A phenylalanine on a helix of the target, a nucleotidyltransferase, lies amid a broad nonpolar surface edged with charged side chains. A 93-residue minibinder lays two helices across it.

Target sequence: MRAKSPRACIKEAFKMGIIEDDEIFLDMLEDRNLTSQIYDESTAEKIFERIKKVYVPQFEKTLNSLKDKIFK

Starting binder: EREDRRERRRRREEQRREQEEMLTKIASLLDKLKEDIDEPDKRLQKEDKKDKEGDEDDEEERKERRRERQERIRKIQNRVTTAFMLLLGALLQ

Every structure here is a model, and every statement about binding is a prediction computed from it rather than a measurement.

The phenylalanine is target F59. The binder reaches it with I26, L30 and L33 from its first helix, and A83, F84 and L87 from its second. Each design edits the running best, initially the starting binder.

Here is what I37K does to this binder: it sharply lowers predicted affinity. The isoleucine, in the first helix, rests against target I51, K52 and V56, while lysine keeps only K52. Losing nonpolar packing and bringing like charges together probably both contribute. The edit is dropped.

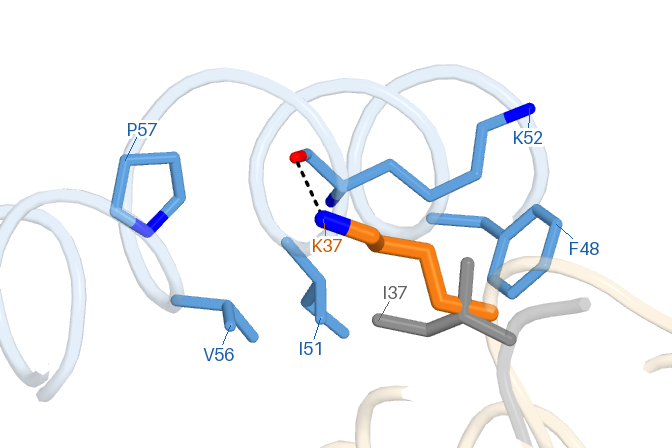
I37K beside target I51, K52 and V56, with the old side chain gray, the new one orange and target residues blue. In every panel, a dashed line is a polar contact in that particular model; a bond that most other predictions lack is treated as absent in the text.

Introducing R74Y+F84Y into the second helix lowers its predicted affinity for the target. Position 74 touches target T35 either way. Y84 keeps target F25, M28 and F59, and trades packing against Y55 and Q58 for hydrogen bonds to the backbone of Y55 and F59. Binder L87, A90 and L91 also lose contacts. The added hydroxyl may crowd this nonpolar pocket, but the edits cannot be judged separately. Neither is kept.

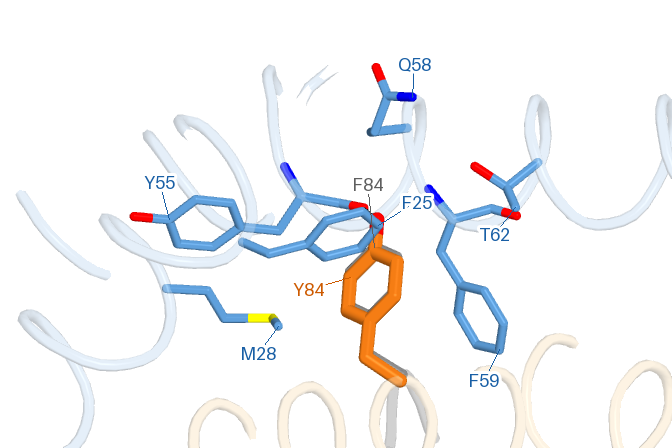
F84Y among target F25, M28, Y55, Q58 and F59.

It seems from the model that the T81D+M85I variant binds less strongly than the running best. D81 adds a salt bridge to target R32, but position 85 leaves target P6 and C9 and only grazes R32. Branched isoleucine may lack methionine's reach, and the pair is discarded despite the new bridge.

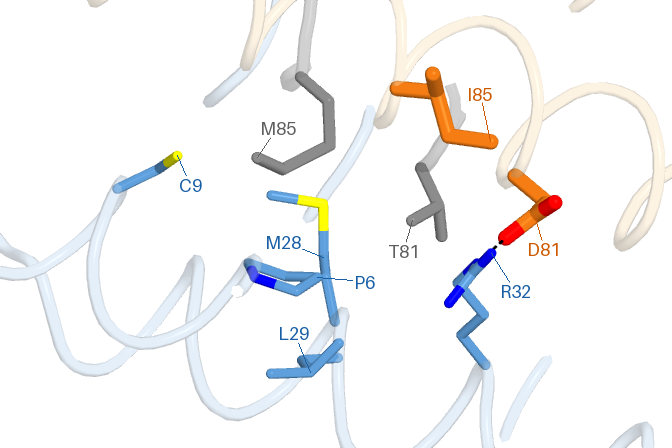
T81D+M85I near target P6, C9 and R32.

Following L87A, the complex shows essentially unchanged predicted binding. Leucine contacts target F59, T62, L63 and L66, whereas alanine just brushes T62. New contacts from binder L88, A90 and L91 may compensate. With no gain, L87 stays.

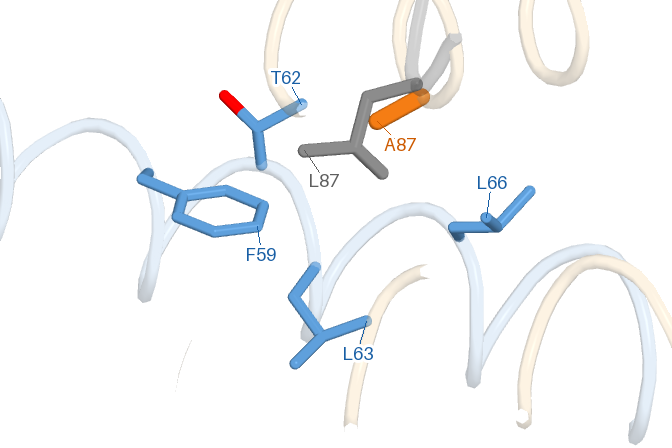
L87A facing target F59, T62, L63 and L66.

With L23V, predicted binding stays put. The shorter side chain, in the first helix, still meets target L66 and K67 but misses F71, a contact that appears dispensable. The running best keeps leucine.

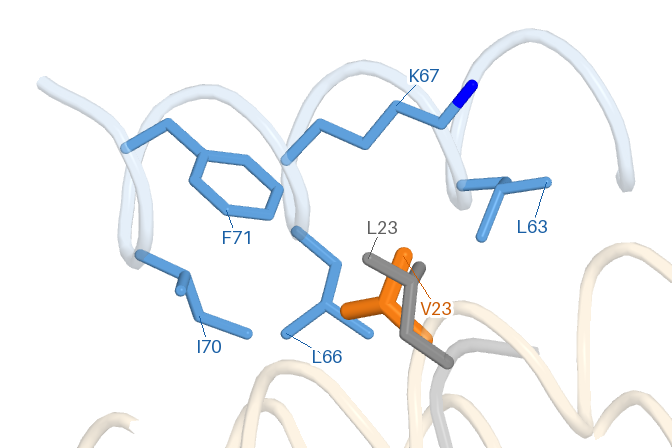
L23V beside target L66, K67 and F71.

The D41E+Q77E design is predicted to underperform the running best. Binder position 41, previously without a steady partner, gains target F48 and a salt bridge to K52. Position 77 loses target I51, and its hydrogen bond moves from the backbone of target M28 to that of R32. A partly buried carboxylate beside target D31 could be costly, although neither edit is tested alone. Both are set aside.

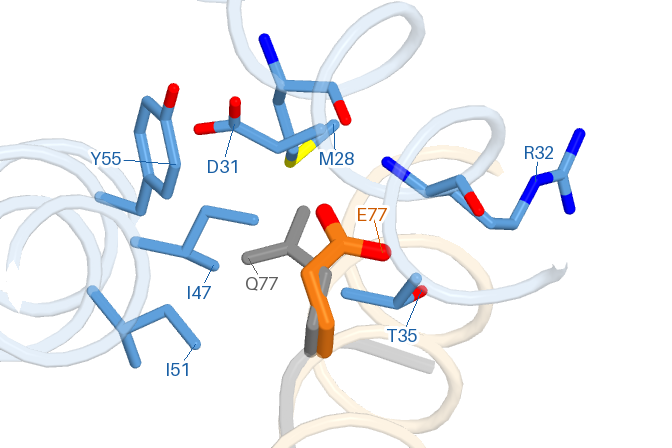
Q77E among target M28, D31, R32, T35 and I51.

The edit P40N raises predicted affinity. Proline makes no lasting target contact, while asparagine lies against target F48. Binder L44 also reaches F48, and binder D41 forms a salt bridge with target K52, though the bridge from binder R66 to target E41 goes. Proline lacks a backbone NH and disrupts helices, so removing it plausibly lets this stretch of the first helix settle onto the target. This becomes the running best.

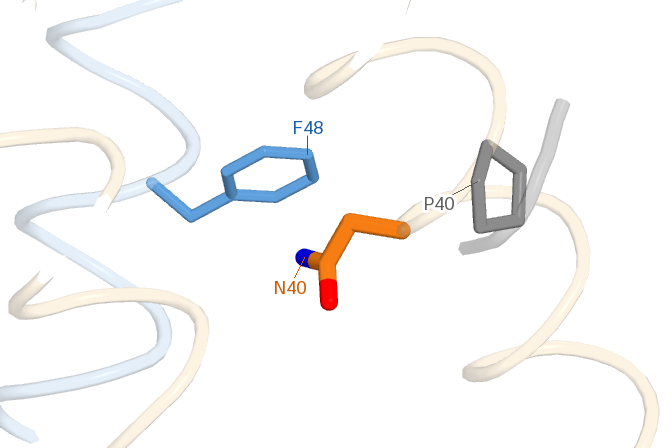
P40N next to target F48.

Introducing Q19F+R74Y lowers the binder's predicted affinity. Position 19 touches target I70 as before. Y74 keeps target T35, adds A44 and hydrogen-bonds to the backbone of I38, but binder Q70 loses its hydrogen bonds with target Y39. Tyrosine at 74 has now appeared in two weaker designs, which casts suspicion on it without isolating it. The pair is dropped.

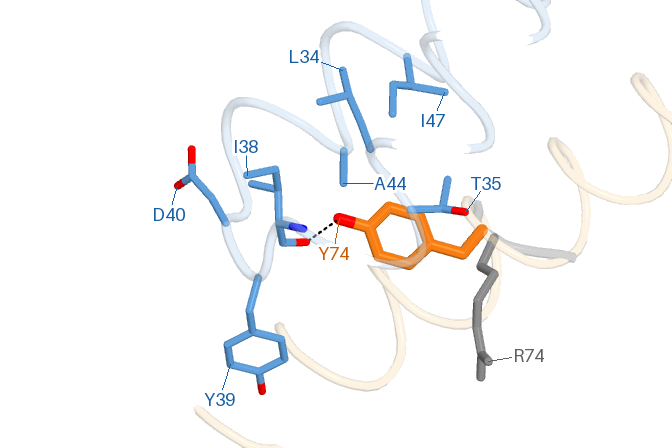
R74Y near target T35, I38, Y39 and A44.

The L88M variant seems, by prediction, to bind about as strongly as the running best. Near the end of the second helix, methionine exchanges target I10 for I19 and F25. One nonpolar fit apparently replaces another, and leucine is retained.

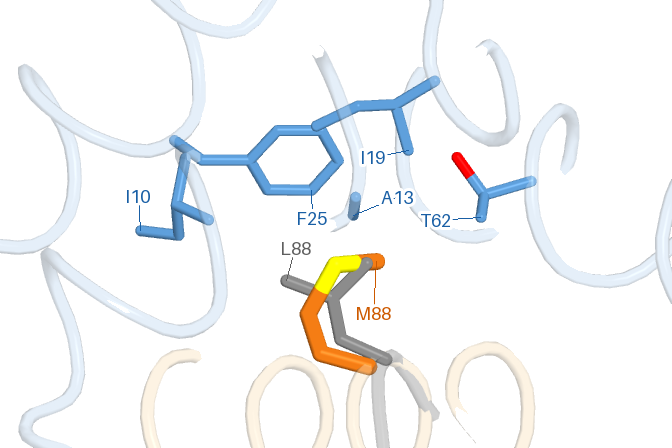
L88M among target I10, I19 and F25.

Following R66Q, modelled binding is about the same. The arginine now only skims target E41, so there is no salt bridge to forfeit, and glutamine simply rests against that residue. The edit is not adopted.

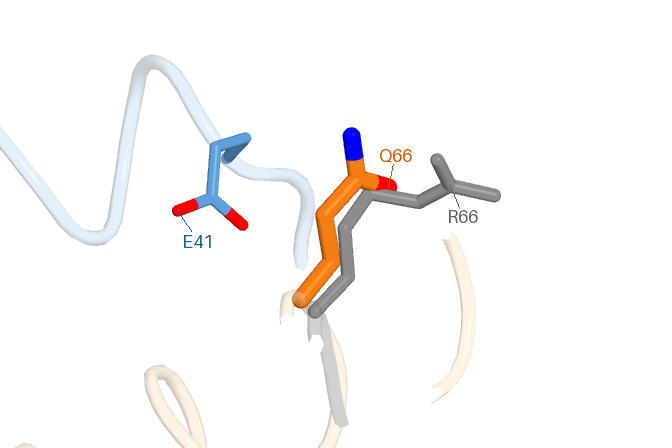
R66Q beside target E41.

With R74S, expected binding holds steady. Serine replaces packing against target T35 with a hydrogen bond to its backbone. A long, charged side chain thus seems unnecessary here, but the running best is unchanged.

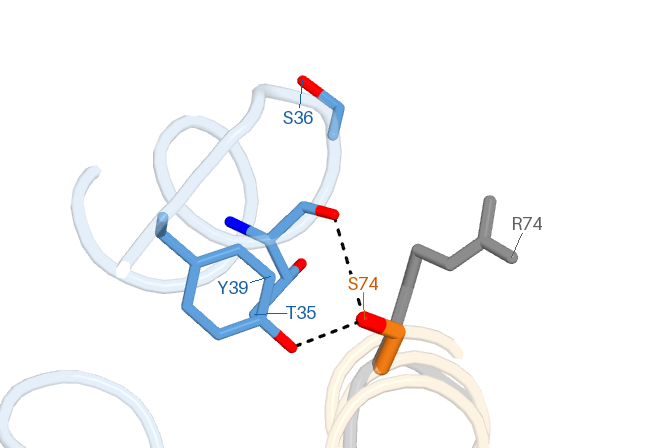
R74S near target T35, S36 and Y39.

The E71T design roughly matches the running best in predicted binding. Glutamate scarcely reaches target Y39 and threonine has no steady partner, as suits a position peripheral to the interface. The edit is not carried forward.

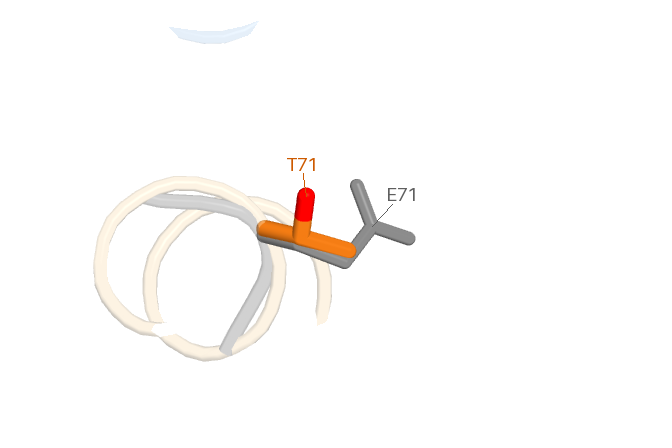
E71T, with no target residue close enough to be drawn.

Here is the effect of F84L: predicted affinity rises. Leucine keeps target F25, M28 and F59, gives up Y55 and Q58, and adds L29. Binder V80 now reaches target I51 and F59, and binder L88 reaches C9. Removing the aromatic ring may let the second helix sit more snugly. F84L joins P40N in the running best.

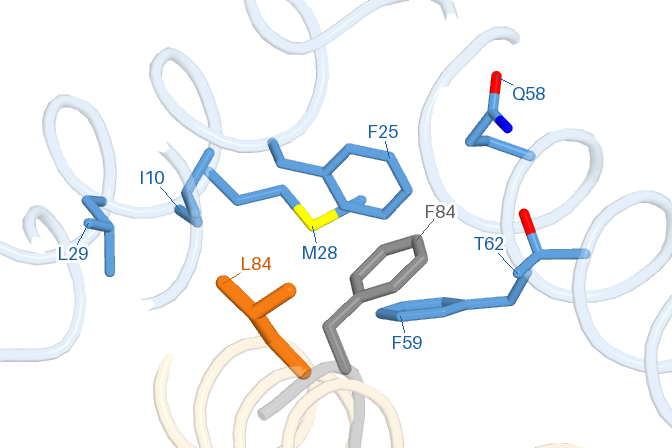
F84L among target F25, M28, L29 and F59.

Introducing E20L+V80T reduces predicted affinity. Position 20 touches target F71 before and after. T80 keeps target I51 and F59 but loses M28, and binder I37 and I73 also shed contacts. Threonine resembles valine in shape but puts a hydroxyl in nonpolar surroundings, a plausible cost that cannot be separated from E20L. Neither is kept.

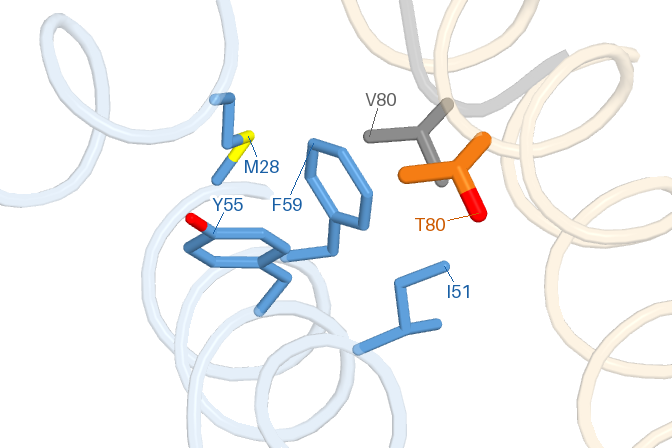
V80T among target M28, I51, Y55 and F59.

The A83I+L84A variant is predicted to bind more strongly than the running best. I83 presents a larger nonpolar side chain to target F59, while A84 keeps F25 and F59 and releases M28 and L29. Binder L23, M85 and L87 gain target F71, I10 and L63, respectively. Shifting bulk from 84 to 83 may improve the fit around F59, though the credit belongs to the pair. Both edits are carried forward.

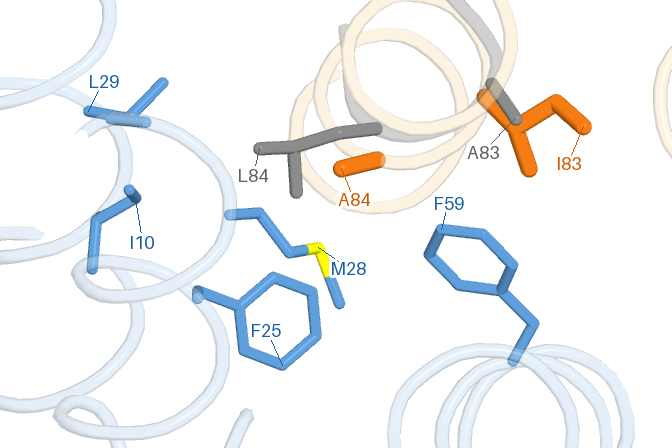
A83I+L84A near target F25, M28, L29 and F59.

Following L88I, predicted binding is little changed. Isoleucine keeps target I10, A13 and F25 and adds C9 and I19, while binder L92 trades target I18 for C9. The extra contacts bring no evident benefit, so leucine stays.

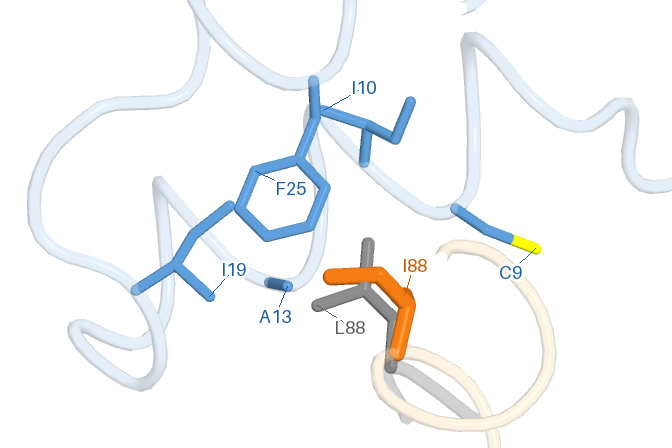
L88I among target C9, I10, A13, I19 and F25.

The best design overall carries P40N, A83I and F84A relative to the start. It is predicted to bind far better, with a confidently modelled interface.

Final binder: EREDRRERRRRREEQRREQEEMLTKIASLLDKLKEDIDENDKRLQKEDKKDKEGDEDDEEERKERRRERQERIRKIQNRVTTIAMLLLGALLQ

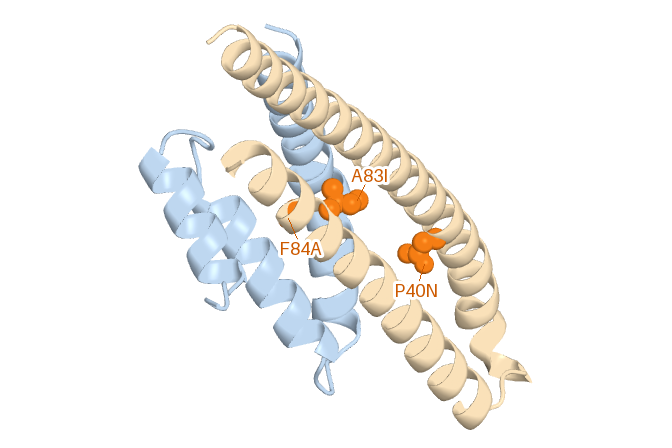
The whole final complex, with the target pale blue, the binder pale orange and side chains that differ from the start as orange spheres.

The predictions favor a well-fitted nonpolar core around target F59, supplied by binder L30, L33, V80, I83 and A84. Position 84 does better with leucine than phenylalanine, and better again with alanine when 83 is isoleucine. Binder I37 should stay hydrophobic against target F48, I51 and K52, and a non-proline residue such as asparagine at 40 is favored, with neighbors D41 and L44 engaging the same patch. Binder M85, L88, L91 and L92 cover the surface around target I10, A13 and I18.

Around this core, the favored design keeps neutral Q77 hydrogen-bonded to the backbone of target M28, Q70 paired with target Y39, and salt bridges from K34 and D41 to target E60 and K52. Binder positions 23, 66, 71, 74, 87 and 88 each tolerate at least one replacement. The clearest thing to avoid is lysine at 37. Tyrosine at 74 or 84, glutamate at 77, threonine at 80 and isoleucine at 85 are suspect, but only on the evidence of paired edits. An added salt bridge or contact does not by itself promise better predicted binding.